# Reading a nanobody interface on a Ferrimonas marina antitoxin

The starting design is a 115-residue nanobody that rests all three CDRs and part of its framework against helices and loops of the target. That target is an antitoxin Xre/MbcA/ParS-like toxin-binding domain-containing protein from Ferrimonas marina, possibly just one domain of it.

Target sequence: MGMAQQQAAVGVLERWGLPPAKAAEVSQGVAEGALGREQRAALILQIDSHLADLFENPDNRFGFMAMPNHNPFFEGRSPLSVISSGLDEDLEGVARRIATLAGQGSGLW

Starting nanobody: QVQLQESGGGLVQAGGSLRLSCAASGSISTDVMWTWYRQAPGKQREWVATMINNRKLYYASSVEGRFTLSRDNAKNTVYLQMNSLKPEDTAVYYCNLLFGRSQYWGQGTQVTVSS

This is the structural model for those sequences.
Amino acid sequence: MGMAQQQAAVGVLERWGLPPAKAAEVSQGVAEGALGREQRAALILQIDSHLADLFENPDNRFGFMAMPNHNPFFEGRSPLSVISSGLDEDLEGVARRIATLAGQGSGLW
Amino acid sequence: QVQLQESGGGLVQAGGSLRLSCAASGSISTDVMWTWYRQAPGKQREWVATMINNRKLYYASSVEGRFTLSRDNAKNTVYLQMNSLKPEDTAVYYCNLLFGRSQYWGQGTQVTVSS
């Protein structure tokens, strides 16, 4: 059911700059996490969809994810490095901020 | 490579206005993300405003309604018009440009708002 979606999410993580083995690991998440693999894949694909709304050039999507970010949630970490923890709250936090930037127009990003 | 230079900072009385500029040297496109941050002594860096692709403007709640982003693409320059300034707006203001696979920072410009 979600295998194609999970593979797409791994592909997205690779395009943001993760090596293949790390992308597979991050897509799966840590064993203690409450989110299932399908839910994590959906959040990763949602982030990618919002980045496409923000940037026409894929290099800017990469740059946004890979470069240090000094908004409060990120504290100088790149969005990709935050997601790379494999923790559900980190993935959800990044997804929320990017969704706000793409569609909600909030100062909370 | 792209280099950024902020200008337009200075000393102003509360209620006054300033316009900050951030000029990019080098070749850039319109598909970019400009961000202004500020940092007061002893405080964390604070997000102020963001412009994405000429189309999407976002402001921190502390400055919304008082600050306005604009740009001049011919000069590769973004502007921050700051009206109704308050002492709590005192900080070094930094511009950041996300372009391509990289980001770029200016050196900062001091804004001091006296009461």

Numbering is sequential along each chain, with no antibody scheme. The nanobody's Met33, Ile52 and Leu98 cover a hydrophobic patch formed by target Leu54, Phe55, Phe64, Met67 and Leu101. Its Asp31 and Arg101 meet a polar stretch from target Glu56 to Asn60, while its framework lies against target His70, Asn71 and Trp109.

All structures and binding outcomes here are computed, and none is measured. Each trial mutates the best nanobody so far, called the reference, and is compared with it.

## The polar stretch and the neighbouring hydrophobic patch

Trial 1, p.Arg101His in CDR3, is predicted to diminish binding sharply. Histidine still lies against target Asp59 and Phe62, but the salt bridge to Asp59 disappears, as does the contact between nanobody Arg45 and target His70. A shorter, mostly neutral side chain probably cannot replace arginine beside this carboxylate.

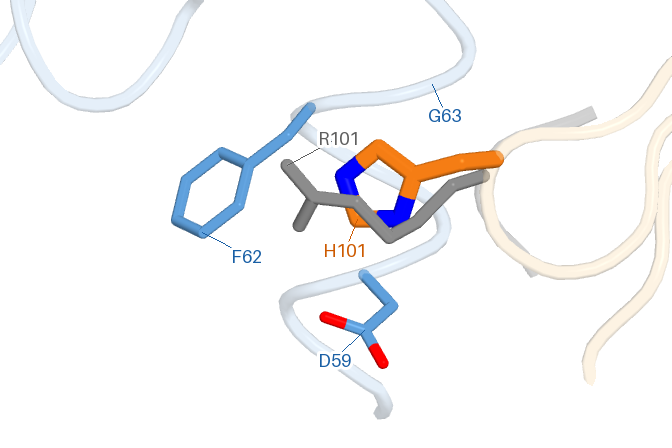
The p.Arg101His site, with the old side chain gray, the new one orange, and target Asp59, Phe62 and Gly63 blue. Dashes in these pictures mark polar contacts in a single prediction; a bond that most other predictions lack is treated as absent in the text.

Trial 2 pairs p.Asp31Ile in CDR1 with p.Tyr58Ser in CDR2 and is far less likely to bind, by the model. Isoleucine cannot make aspartate's side-chain hydrogen bonds to target Asn60 and the backbone of Glu56 and Asn57. Serine gives up tyrosine's packing and hydrogen bond with target Leu101. Either loss could matter.

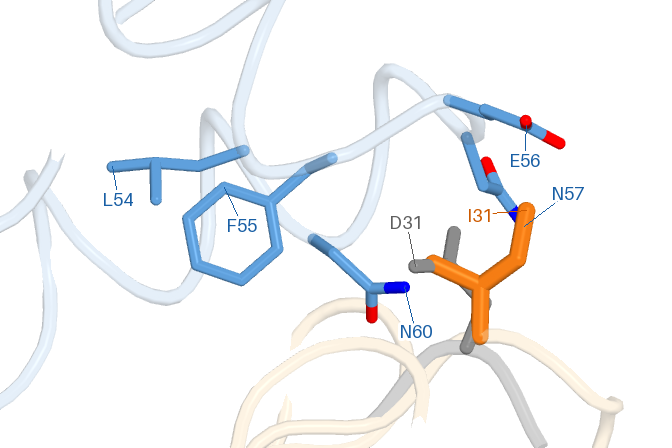
The p.Asp31Ile site beside target Glu56, Asn57 and Asn60.

In trial 3, p.Val32Thr, p.Ile52Met and p.Gln103Glu together are predicted to diminish binding greatly. In the reference, Val32 grazes target Asn60, Ile52 nestles against target Leu54, Phe55 and Leu101, and Gln103 meets target Met67 and Pro68. The variant cannot be placed reliably, so its contacts offer no explanation.

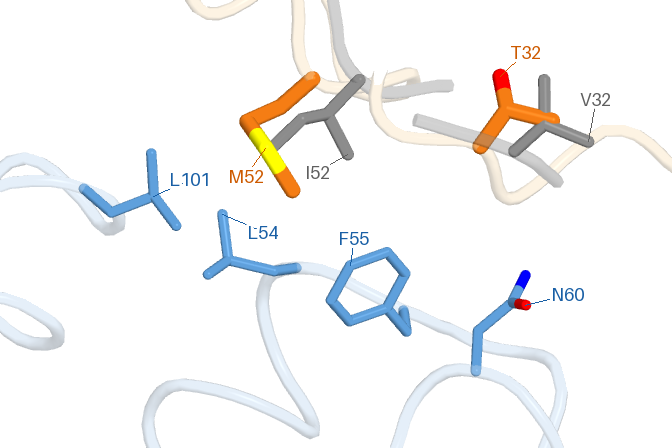
The p.Ile52Met and p.Val32Thr sites with target Leu54, Phe55, Asn60 and Leu101.

Trial 4 combines p.Asp31Tyr, p.Tyr58Ala and p.Gly100Arg, giving a nanobody that the model finds less likely to bind. Tyr31 stays against target Glu56 without aspartate's side-chain hydrogen bonds, and Ala58 hardly reaches target Leu101. Arg100 keeps the backbone bond to target Asn60 and adds contact with Asp59, apparently without offsetting those losses.

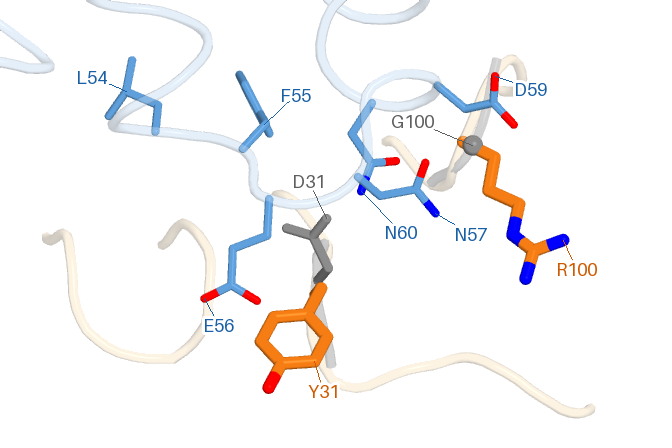
The p.Asp31Tyr and p.Gly100Arg sites near target Glu56, Asn57, Asp59 and Asn60.

With p.Ile52Glu and p.Arg55Asn, both in CDR2, trial 5 is predicted to diminish binding severely. No dependable pose emerges. Arg55 only skims target Asp53 in the reference, so the charge introduced into Ile52's hydrophobic surroundings is the likelier cause, though this is an inference.

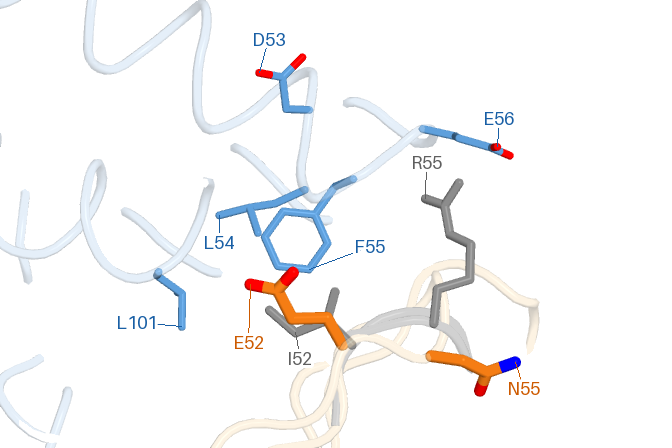
The p.Ile52Glu and p.Arg55Asn variant laid onto the reference pose, with target Asp53, Leu54, Phe55 and Leu101.

## CDR3 and the polar contacts of CDR1 and CDR2

Trial 6, p.Ser102Thr in CDR3, is predicted to boost binding. Serine brushes target Met67, and threonine brushes Gly63 as well. Such light contacts explain little, although the branched side chain may steady the loop. This variant becomes the reference.

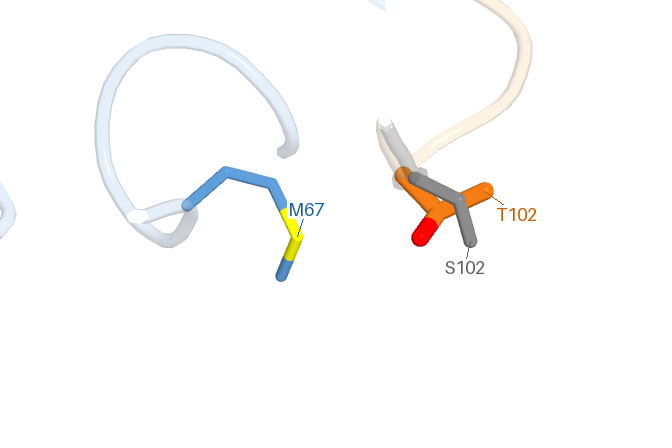
The p.Ser102Thr site next to target Met67.

Trial 7 brings in p.Asp31Gly, p.Lys56Leu and p.Tyr59Phe, and the model makes it much less likely to bind. Gly31 retains only the backbone hydrogen bond to target Asn60. Leu56 loses lysine's bond to the backbone of target Ala102, while Phe59 just reaches target Gly107. The whole pose shifts, and framework Tyr37 and Trp47 let go of target Asn71.

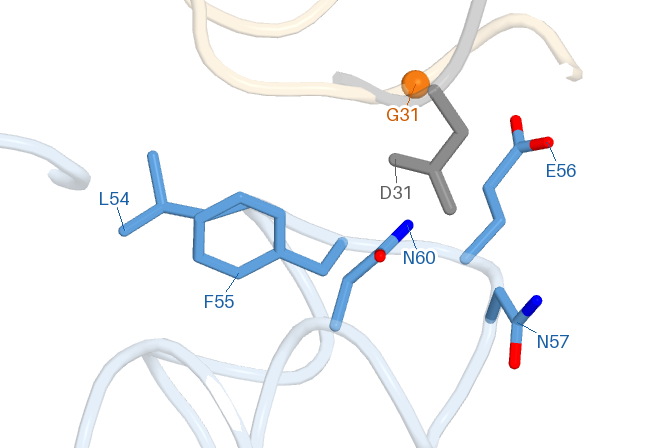
The p.Asp31Gly site facing target Phe55, Glu56, Asn57 and Asn60.

In trial 8, p.Ile52Lys with p.Arg101Asn is predicted to diminish binding greatly. The variant's placement is uncertain, but the old contacts suggest why: lysine brings charge to the hydrophobic patch, and asparagine cannot form a salt bridge with target Asp59.

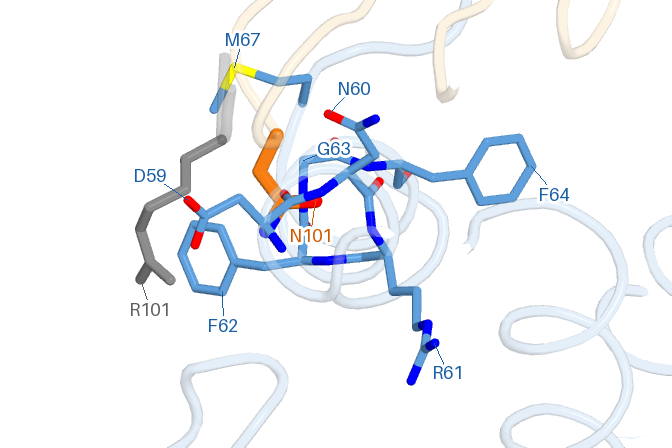
The p.Arg101Asn site, with the variant laid onto the reference pose, near target Asp59, Asn60 and Phe62.

Trial 9, p.Lys56Arg in CDR2, leaves the nanobody about as likely to bind, by the model. Arginine keeps lysine's contact with target Leu54, and the hydrogen bond moves from the backbone of target Ala102 to that of Leu101. It looks like an even trade, and the reference keeps lysine.

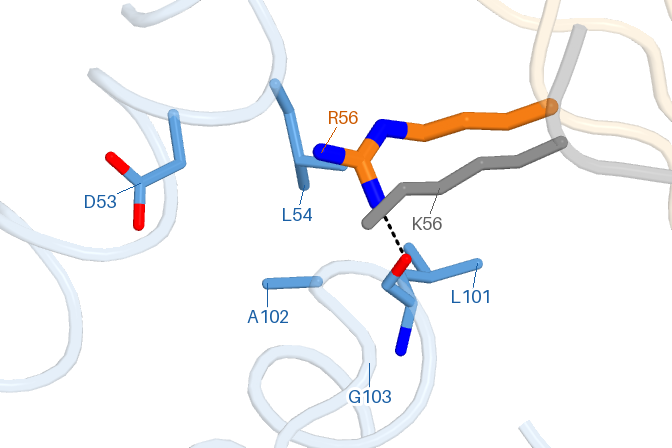
The p.Lys56Arg site with target Leu54, Leu101 and Ala102.

Trial 10 joins p.Asp31Asn to p.Tyr59Leu and is predicted to diminish binding. Asn31 still rests on target Phe55 and Glu56 but loses aspartate's side-chain hydrogen bonds, and nanobody Leu98 parts from target Met67. Neither residue at nanobody position 59 makes steady contact. Suspicion therefore falls on position 31, where a carboxylate may accept backbone hydrogen bonds better than an amide does.

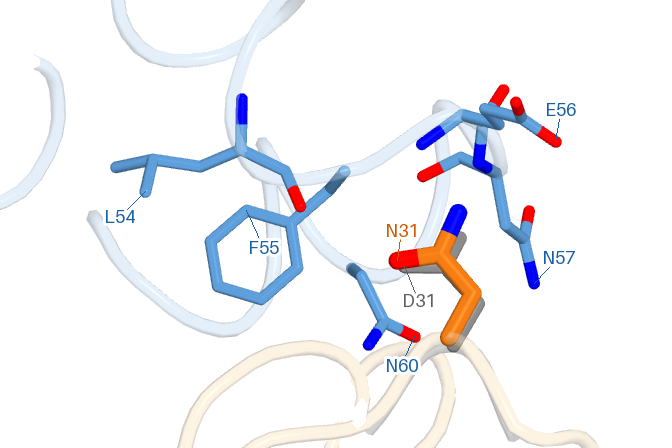
The p.Asp31Asn site alongside target Phe55, Glu56, Asn57 and Asn60.

## Around target Leu101, Trp109 and Phe55

Trial 11 makes p.Thr50Ile and p.Tyr58Met in CDR2, and the result is more likely to bind, by the model. Ile50 settles against target Trp109, which threonine only grazes. Met58 keeps contact with target Leu101 and Trp109 while giving up tyrosine's hydrogen bond. Elsewhere, nanobody Arg55 gains a bond to the backbone of target Asp53, and Tyr37 and Trp47 lose contact with target Asn71. A better nonpolar fit around the tryptophan is plausible, though the credit cannot be divided. Both mutations enter the reference.

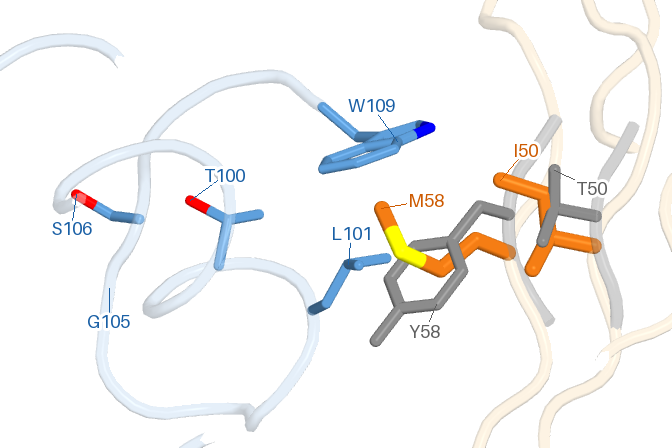
The p.Tyr58Met and p.Thr50Ile sites with target Leu101, Gly105 and Trp109.

In trial 12, the CDR3 mutations p.Leu98Met, p.Thr102Trp and p.Gln103Phe are predicted to diminish binding sharply. Met98 loses leucine's contacts with target Phe55 and Gly63, and the bulky Trp102 scarcely meets target Met67. Phe103 lies against target Met67 and Pro68 but lacks glutamine's hydrogen bond to the Pro68 backbone. Nanobody Arg101 also loses its salt bridge, so several causes are possible.

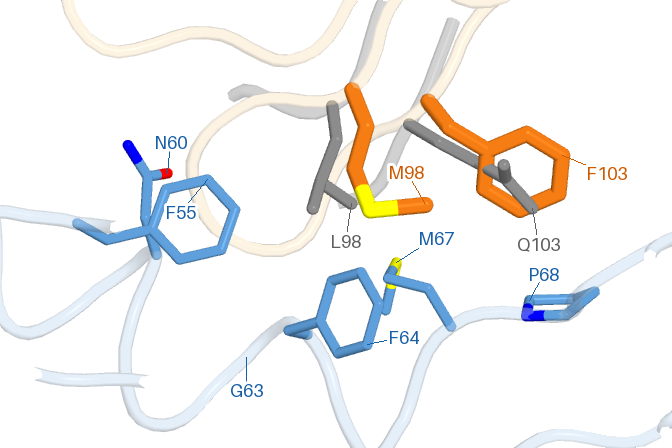
The p.Leu98Met and p.Gln103Phe sites with target Phe55, Phe64, Met67 and Pro68.

Trial 13, p.Asn53Gly in CDR2, is predicted to leave binding about the same. Asparagine has only a glancing contact with target Leu54 and glycine has no steady one, so there seems little to lose. The reference is unchanged.

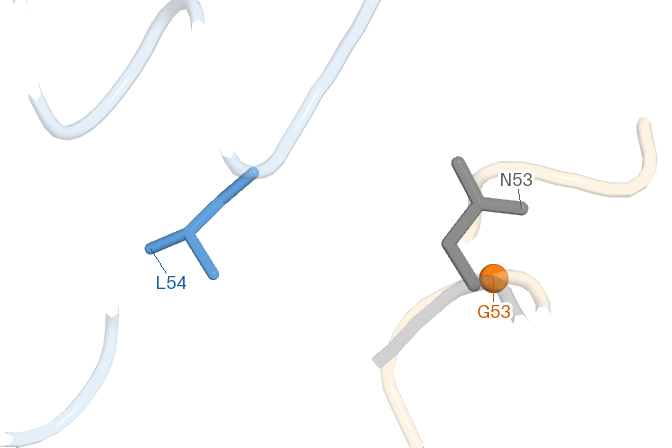
The p.Asn53Gly site near target Leu54.

Carrying p.Asp31Gly and p.Met33Leu, trial 14 is far less likely to bind, by the model. Leu33 covers target Phe55 and Phe64 as methionine does. Gly31, however, loses the packing against target Phe55 and Glu56 and the bonds to the Glu56 and Asn57 backbone, making it the more probable cause.

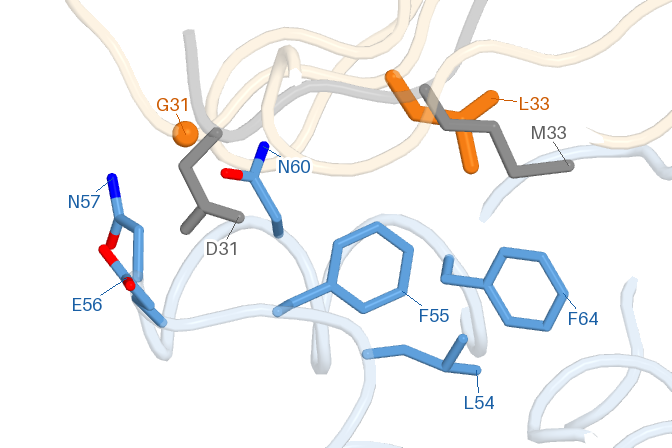
The p.Asp31Gly and p.Met33Leu sites with target Phe55, Glu56, Asn57 and Phe64.

Trial 15 combines p.Asn53Gly, p.Lys56Arg and p.Phe99Tyr, and is predicted to boost binding. Lys56 makes only faint contact in this reference, whereas Arg56 lies against target Leu101 and hydrogen-bonds to the backbone of target Thr100 and Leu101. Gly53 has no steady contact, and Tyr99 skims target Asn60 just as phenylalanine does. Arginine offers the visible explanation, yet it makes little difference alone in trial 9, so any benefit may depend on the changes around it. All three mutations are carried forward.

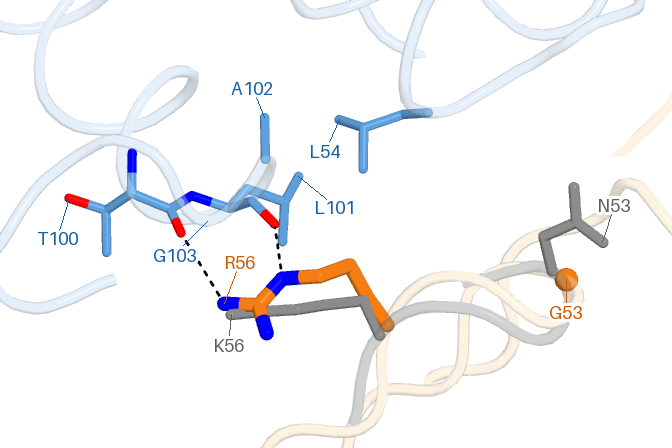
The p.Lys56Arg and p.Asn53Gly sites with target Leu54, Thr100 and Leu101.

Trial 16, p.Leu98Ile in CDR3, is less likely to bind, by the model. Isoleucine keeps contact with target Phe64 and Met67 but loses Phe55 and Gly63. Nanobody Asp31, Arg55 and Arg56 gain contacts, while Arg45 leaves target His70 and Gln103 leaves target Met67. Methionine at position 98 loses the same local contacts, which suggests that leucine's shape matters beyond its hydrophobicity. The reference keeps leucine.

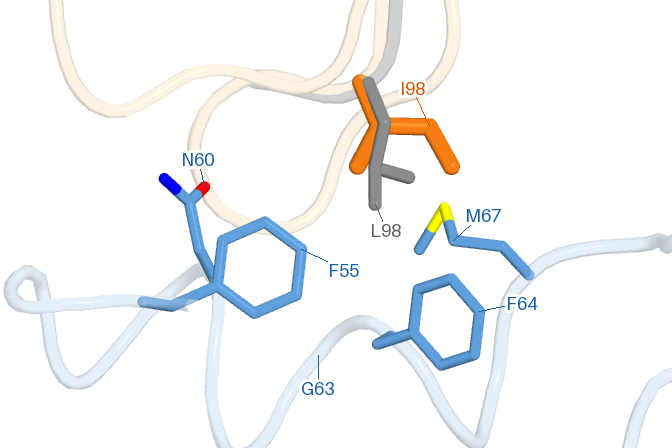
The p.Leu98Ile site among target Phe55, Gly63, Phe64 and Met67.

## The whole interface

The best design is the one from trial 15, carrying p.Thr50Ile, p.Asn53Gly, p.Lys56Arg, p.Tyr58Met, p.Phe99Tyr and p.Ser102Thr. By the model, it is far more likely to bind than the starting nanobody, and its interface is predicted with confidence.

Final nanobody: QVQLQESGGGLVQAGGSLRLSCAASGSISTDVMWTWYRQAPGKQREWVAIMIGNRRLMYASSVEGRFTLSRDNAKNTVYLQMNSLKPEDTAVYYCNLLYGRTQYWGQGTQVTVSS

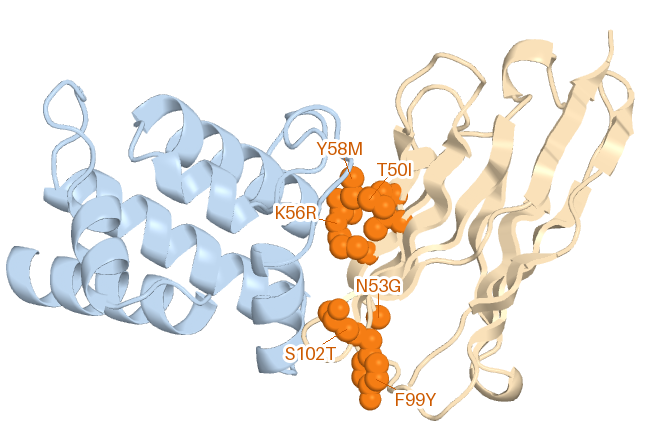
The final complex, with the target pale blue, the nanobody pale orange and side chains that differ from the start as orange spheres.

Along the target's polar stretch, the predictions favor the nanobody's Asp31 for hydrogen bonds to the target backbone and its Arg101 for the salt bridge to target Asp59. Every variant lacking Asp31 fares worse, although each carries other mutations too.

Over the hydrophobic patch, they favor Leu98 and keeping Met33 and Ile52. Toward target Leu101 and Trp109, they favor the nanobody's nonpolar Ile50 and Met58 as a pair, with Arg56 reaching the target backbone in that setting. Gln103 and the framework complete the interface around target Met67 and His70.

The predictions argue against removing the charges at nanobody positions 31 and 101 or reshaping Leu98. More tentatively, since the evidence comes from combined mutations, they also argue against a charge at position 52 or a small side chain at position 58.